# A nanobody on the sheet and loops of a DNA primase

The surface this nanobody covers on a gammaproteobacterial DNA primase consists of several short strands, a hairpin turn that presents a phenylalanine, and a tryptophan-bearing segment near the end of the chain. All structures here are modeled, and every effect on binding is a prediction drawn from them, not a measurement.

Target sequence: MAGQIPQRFIDDLLARTDVVEIVGERVKLKRAGRNHSGLCPFHQEKSPSFTVSADKQFYHCFGCGAHGNALRFLMEYDRLRFPEAVEHLAARLGLEVPREGTTIPISRRASASARKASICWNWRRASSASV

Starting nanobody: QVQLVESGGGLVQTGDSLRLSCAASGRTSLILQMGWFRQAPGKERELVAAIAREGDMEYYADFAKGRFTISRDNAKNMLYLRMSSLKPEDTAVYYCAARLTSSEYSSSEYEAYWGQGTQVTVSS

Backbone model:
């Protein structure tokens, strides 16, 4: 059982993290104007549709719609649960993750139907097979 | 629910410029990205350009790079496509499209909304 991670710690952690660095360690990125671009790691494509903005600290794939901040990226790419992703970023900064209050079971908020969510919207071609 | 209405299409000559507009209404806060698609007779619908909710990320198809500019006005819920140096091969019905965020998927996954389209005809 794990205590709740304070939101202010999460916010501070993200403010000290560079999403371009986190993503760039895993995905080949090229500078594209003010942003970076590359092939999306979450779906197969030949032309780059995956964009990372240093100014907004967000990634976005125009092909499959994958998007988020550095924590979301770690959760999706490294397949980490939220507390693990927070610990990963905290460790990079030499911080320990604080826990507050009574321990709350994390898994009670599980979402249904996660497996069926992968309907691929192909922006570059007419839609075809479902996933 | 999101509704999209395009305007600004028409008949123009080769080399002309034209600006398409798309007015979005309804639950626009759920929009993850917006884009322009086009469909010429006998061809499949193809992406022209897209812009993310997180403001400065844009995508252009190869044929659009250097000629077309996508932009949006979040205060007015408007999406724009400025087309310059138009060619006959740009003749198509142009559609505004929106993809909604996955965080709002609890019962409606990968919702995409389309306008009715606006015709652009480029004569030689």
């Amino acid at each position: 059982m794990a205590g709740q991670i304070p939101q202010r710690f999460i916010d501070d952690l993200l403010a000290r993290t560079d999403v371009v660095e986190i993503v760039g360690e895993r995905v080949k990125l090229k500078r594209a104007g003010r942003n970076h671009s590359g092939l999306c790691p979450f779906h197969q494509e030949k032309s780059p549709s995956f964009t990372v903005s240093a100014d907004k600290q967000f990634y976005h794939c125009f092909g499959c719609g994958a998007h988020g901040n550095a924590l979301r990226f770690l959760m999706e790419y490294d397949r980490l649960r939220f507390p693990e992703a927070v610990e990963h970023l905290a460790a990079r900064l030499g911080l320990e993750v604080p826990r507050e209050g009574t321990t709350i079971p994390i898994s009670r908020r599980a979402s249904a139907s996660a497996r069926k969510a992968s309907i691929c919207w192909n922006w570059r071609r007419a839609s075809s097979a479902s996933v | 629910q999101v509704q999209l209405v395009e305007s600004g299409g028409g008949l123009v000559q080769t080399g002309d410029s034209l600006r398409l507009s798309c007015a979005a209404s309804g639950r626009t806060s759920l929009i993850l990205q917006m884009g322009w698609f086009r469909q010429a007779p006998g061809k499949e619908r193809e992406l022209v350009a897209a812009i993310a909710r997180e403001g400065d990320m844009e995508y252009y198809a190869d044929f659009a790079k250097g000629r077309f500019t996508i932009s949006r006005d979040n205060a007015k819920n408007m999406l724009y496509l400025r087309m310059s140096s138009l060619k006959p091969e740009d003749t198509a019905v142009y559609y505004c499209a929106a993809r909604l965020t996955s965080s709002e998927y609890s019962s409606s996954e990968y919702e995409a909304y389309w306008g009715q389209g606006t015709q652009v005809t480029v004569s030689s």

Numbering is sequential along each chain and follows no antibody scheme. Changes always refer to the binder. Each candidate is built on and compared with the baseline, the best design up to that point.

At the outset, the binder's CDR1 lies against the target's H60, its CDR2 covers the strands and F62, and its CDR3 and framework meet the target's W121 and W123.

## Around the target's F62 and W123

R99H+Y110L, both in CDR3, is predicted to be damaging. In the baseline, R99 hydrogen-bonds to the backbone of the target's G63 and rests against W121 and W123, while Y110 only grazes the target's C64 and I119. The candidate has no reliable pose. Histidine may be too short to replace arginine, but the two changes cannot be judged separately.

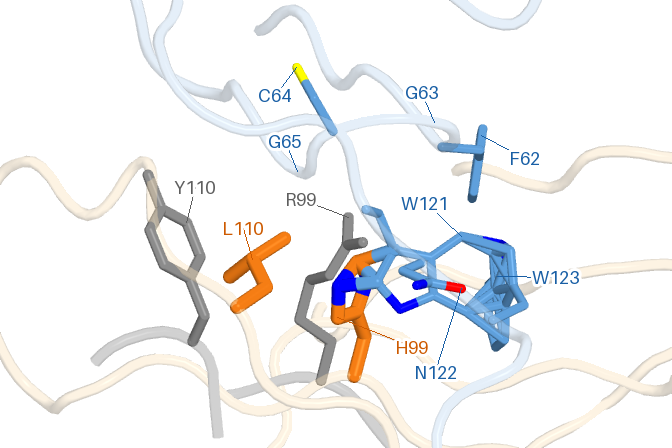
R99H+Y110L near the target's G63, W121 and W123, with old side chains in gray, new ones in orange and target residues in blue. Each close-up shows one of several predicted models, with close polar atoms joined by dashes; the text follows the consensus of the predictions, so the two can differ.

M34F, in CDR1, brings a predicted loss. The methionine makes only glancing contact with the target's W123, which does little to explain why the candidate cannot be placed with confidence. This position usually faces a nanobody's core, so a rigid ring might disturb the loop from beneath.

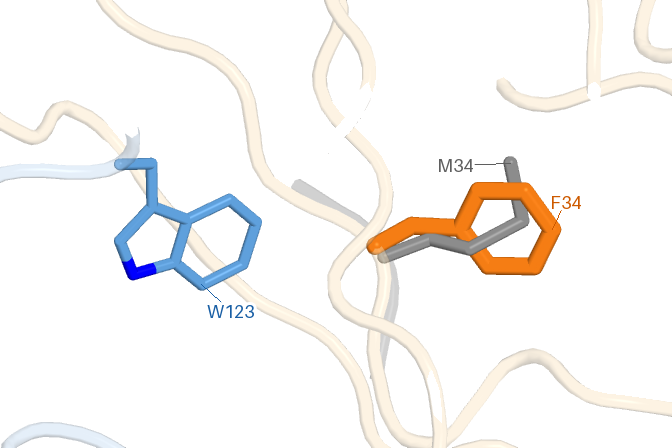
M34F beside the target's W123.

Y59M, in CDR2, gives a predicted gain. Methionine lies against the target's S49 and F62, just as tyrosine did, and the pose shifts. The unchanged partners leave the cause open, though a flexible nonpolar chain may fit around F62 more easily than a ring. Y59M enters the baseline.

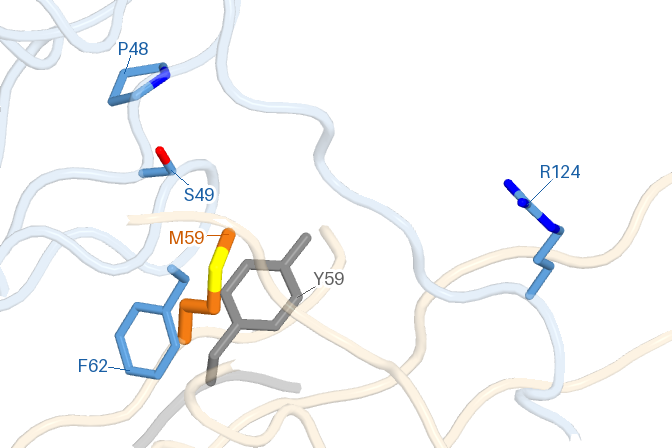
Y59M with the target's P48, S49, F62 and R124.

Q33L, in CDR1, is predicted to be severely damaging. The glutamine hydrogen-bonds to the target's H60 and to the backbone of F62, while nestling among H60, F62 and W123. With leucine, no dependable pose emerges. Leucine is similar in size but has no polar group, which suggests that this aromatic site also needs its hydrogen bonds satisfied.

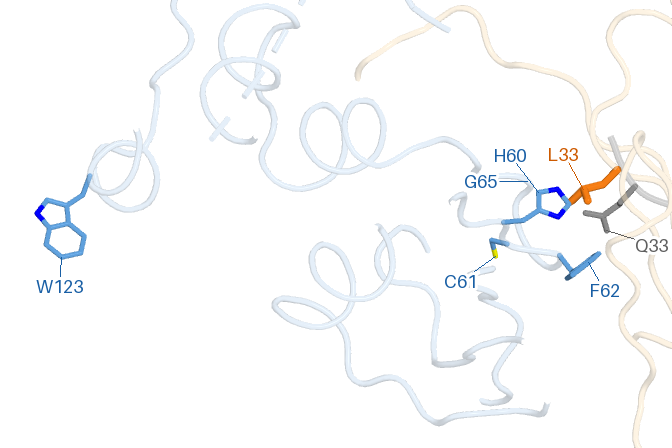
Q33L among the target's H60, F62 and W123.

For R99Y, in CDR3, the prediction is a large loss. The baseline arginine bonds to the target's G63 backbone and touches C64, W121 and W123, whereas the tyrosine candidate finds no convincing placement. An aromatic ring might seem a good partner for tryptophans, but it probably cannot reach the backbone as a long, flexible hydrogen-bond donor does.

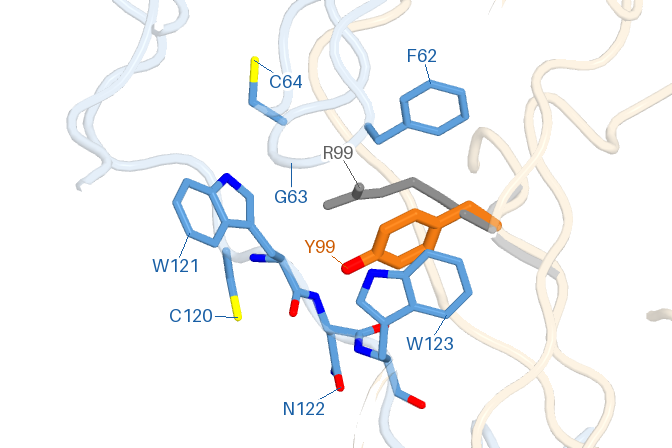
R99Y, with the variant laid onto the earlier design's pose, near the target's G63, C64, W121 and W123.

A50F+I51V, in CDR2, is predicted to be highly damaging. A50 sits against the target's F62, which I51 merely brushes, and the candidate's pose is unresolved. A phenyl ring could crowd the space that alanine leaves for F62, although the valine may also contribute.

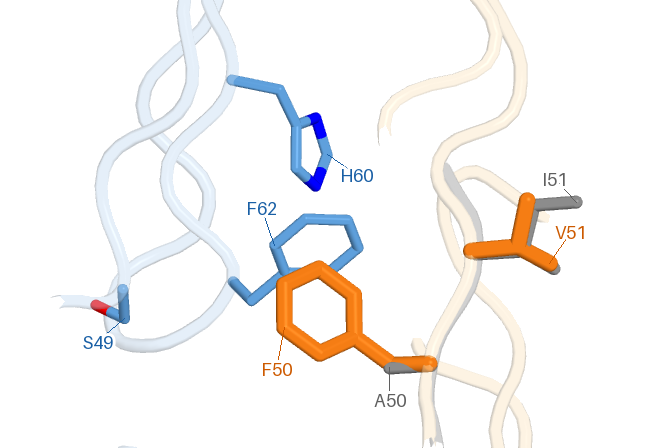
A50F+I51V, with the variant laid onto the earlier design's pose, beside the target's S49, H60 and F62.

With R99Q, in CDR3, a loss is predicted. Glutamine keeps the contact with the target's W121 but gives up the G63 hydrogen bond and the packing with C64 and W123. The pose moves, and the binder's D56 loses its backbone hydrogen bond to the target's N35. Polarity alone seems insufficient here: histidine, tyrosine and glutamine all lack arginine's reach and guanidinium group.

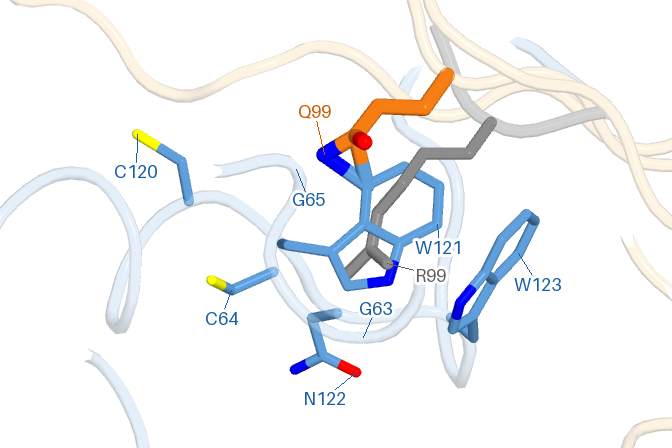
R99Q near the target's G63, C64, W121 and W123.

## The flanks of the hairpin

S106Y+Y110W, in CDR3, is predicted to be advantageous. Serine had no stable partner, but Y106 lies across the target's F42, C64 and A66. Position 110 trades its contact with the target's I119 for a light touch on F62.

Elsewhere, the binder's R99 leaves the target's W121 and adds a hydrogen bond to the C64 backbone. The binder's Y105 now hydrogen-bonds to the target's Y59 and meets A66. A broader CDR3 footprint plausibly explains the gain, though neither change can claim it alone. Both are carried forward.

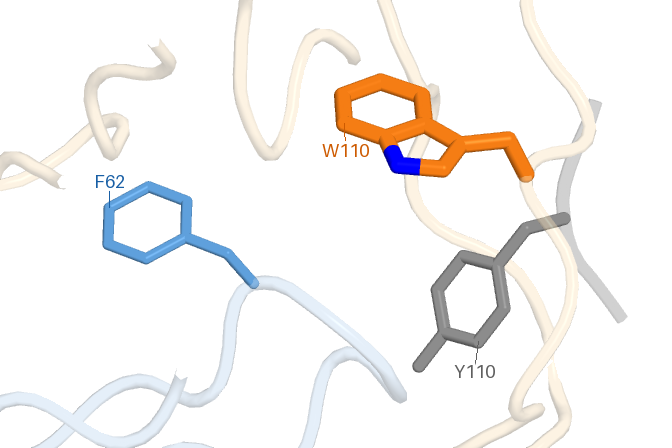
Y110W beside the target's F62, with the old binder laid onto the new pose.

G55K, in CDR2, yields a large predicted gain. Where glycine made no lasting contact, lysine lies along the target's K56 and F58 and forms a backbone hydrogen bond with K56. The neighbors adjust: the binder's E54 reaches the target's H67, M57 meets K56, and D56 exchanges packing against K56 for a backbone hydrogen bond.

Because its partners include another lysine, the benefit probably comes from the new residue's hydrocarbon stem and a better-seated loop more than from charge pairing. The baseline takes up G55K.

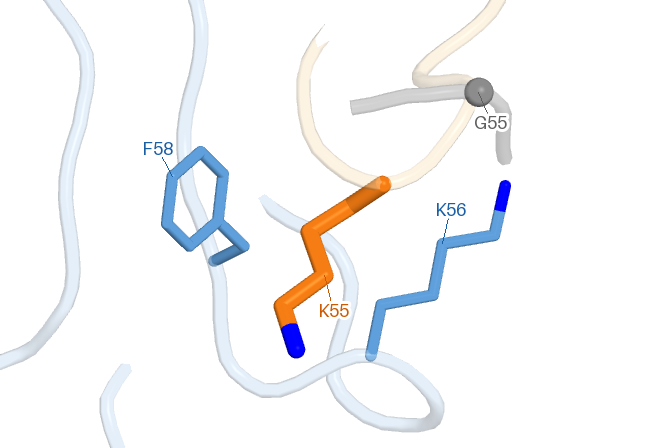
G55K with the target's K56 and F58, the old binder laid onto the new pose.

S107R, in CDR3, is predicted to be tolerated, with no net change. Serine's main chain hydrogen-bonds to that of the target's C64, whereas arginine only skims S118. As the pose shifts, the binder's K55 loses packing with the target's K56, and Y106 loses F42 and A66. In return, the binder's F37 meets the target's W121, and L47 and A50 meet W123. These exchanges appear to cancel, and the baseline keeps serine.

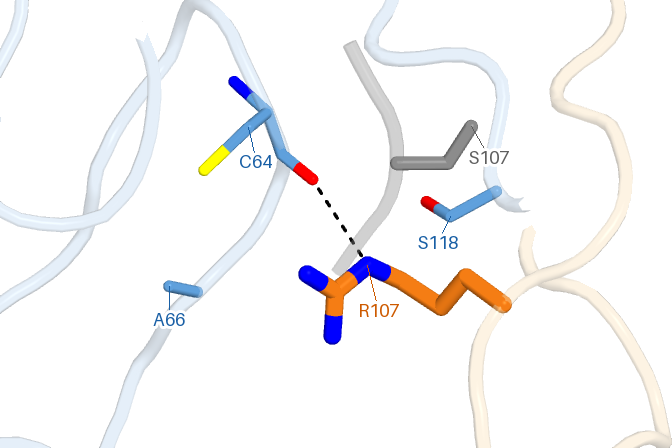
S107R near the target's C64, A66 and S118, with the old binder laid onto the new pose.

## CDR3 along the target's C64 loop

R99Y+E111L carries a large predicted loss. R99 now bonds to the backbones of the target's G63 and C64, while E111 scarcely reaches A126. The candidate settles into no trustworthy pose. Since R99Y alone was very damaging on an earlier baseline, it is the likelier cause, and E111L evidently does not rescue it.

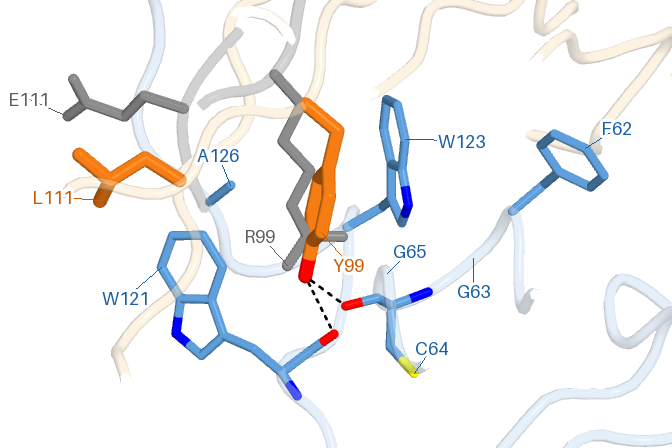
R99Y+E111L with the target's G63, C64, W123 and A126.

The pair Y106D+Y113H is predicted to be neutral. Y106 covers the target's F42, C64, A66 and A112 and hydrogen-bonds to that alanine's backbone. Aspartate holds none of these contacts, and position 113 has no steady partner before or after. In the shifted pose, the binder's L47 gains the target's W123 and its W114 gains A126, perhaps in compensation. The baseline stands.

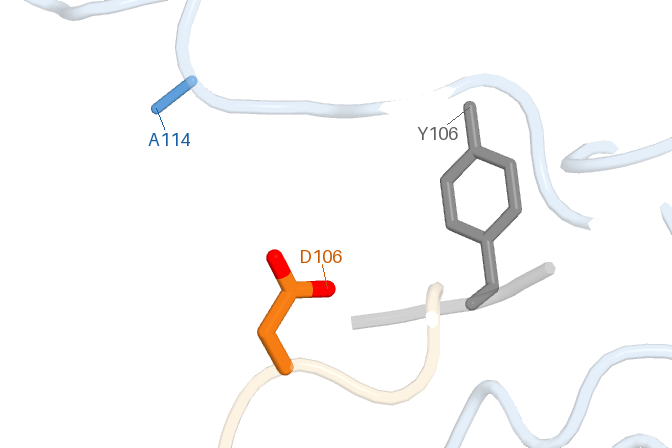
Y106D near the target's A114, with the old binder laid onto the new pose.

Y105G is also predicted to be tolerated, leaving the design about level. The tyrosine hydrogen-bonds to the target's Y59 and H67 backbone and leans on A66, R72 and E76, all of which glycine gives up. The pose shifts, the binder's R99 loses its bond to the target's C64, and Y106 leaves F42. The contacts do not explain why so much can go at no apparent cost. The baseline retains Y105.

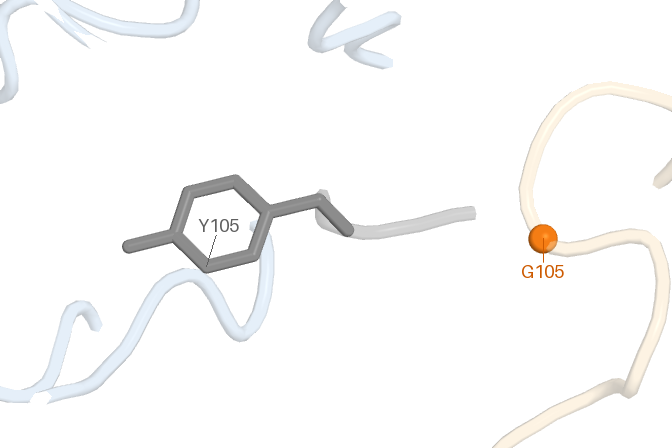
Y105G, with the old binder laid onto the new pose and no target residue close enough to be drawn.

## Around the target's H60

Q33L+M57H, spanning CDR1 and CDR2, is predicted to be strongly damaging. Q33 supplies hydrogen bonds to the target's H60 and F62 backbone, and M57 stretches over the target's T51 to S53, K56 and F58 to H60. No credible pose remains. Histidine may suit that broad patch poorly, but Q33L alone already caused a large predicted loss, so the effect of M57H is unknown.

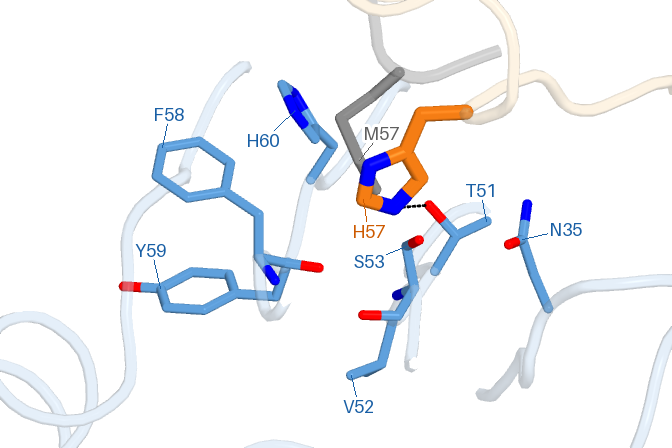
M57H over the target's T51, V52, S53, F58, Y59 and H60.

L32W+Y106D, in CDR1 and CDR3, produces a large predicted loss. Tryptophan keeps leucine's contact with the target's H60 and adds G65, while aspartate again sheds the contacts of Y106. The pose shifts, the binder's K55 stops packing against the target's K56, and R99 loses both its bond and its packing with C64. Y106D was tolerated alongside Y113H, so suspicion falls on the bulky tryptophan or on the combination.

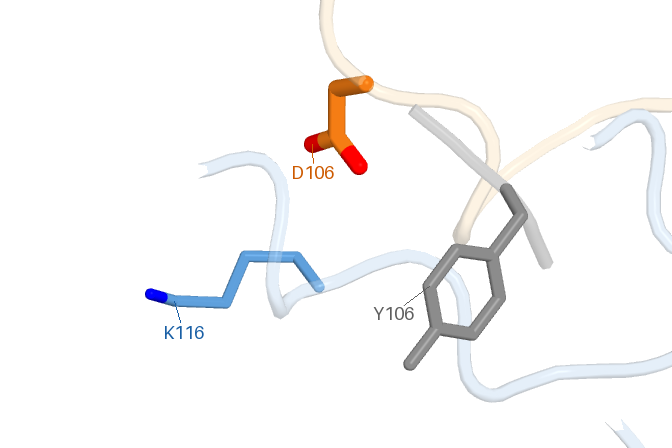
Y106D near the target's K116, with the old binder laid onto the new pose.

## The interface as a whole

The best design carries G55K+Y59M+S106Y+Y110W. Its modeled interface is confident, and it represents a large predicted gain over the start. In this final model, the binder's W110 hydrogen-bonds to the target's G63 backbone and rests against W123.

Final nanobody: QVQLVESGGGLVQTGDSLRLSCAASGRTSLILQMGWFRQAPGKERELVAAIAREKDMEMYADFAKGRFTISRDNAKNMLYLRMSSLKPEDTAVYYCAARLTSSEYYSSEWEAYWGQGTQVTVSS

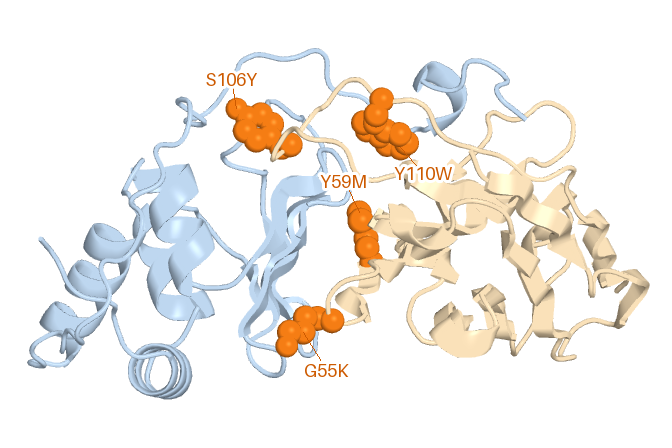
The final complex, with the target in pale blue, the binder in pale orange and side chains that differ from the start as orange spheres.

The predictions favor a binder that holds the target's H60 to C64 stretch with both packing and hydrogen bonds. The binder's Q33 and R99 appear central: an amide for the target's H60 and F62 backbone, and a long donor for the G63 and C64 backbone.

Around the target's F62, they favor flexible methionine at binder position 59 and retaining the small alanine at 50. Lysine at 55 suits the target's K56 and F58, beside the broadly packed methionine at 57. Aromatics at binder positions 106 and 110 help as a pair, although 105, 106 and 107 can each give up contacts with little predicted cost.

The changes to avoid are leucine at binder position 33, shorter or aromatic residues at 99, and phenylalanine at 34. Added bulk at 32 or 50 is also suspect, on the weaker evidence of paired changes.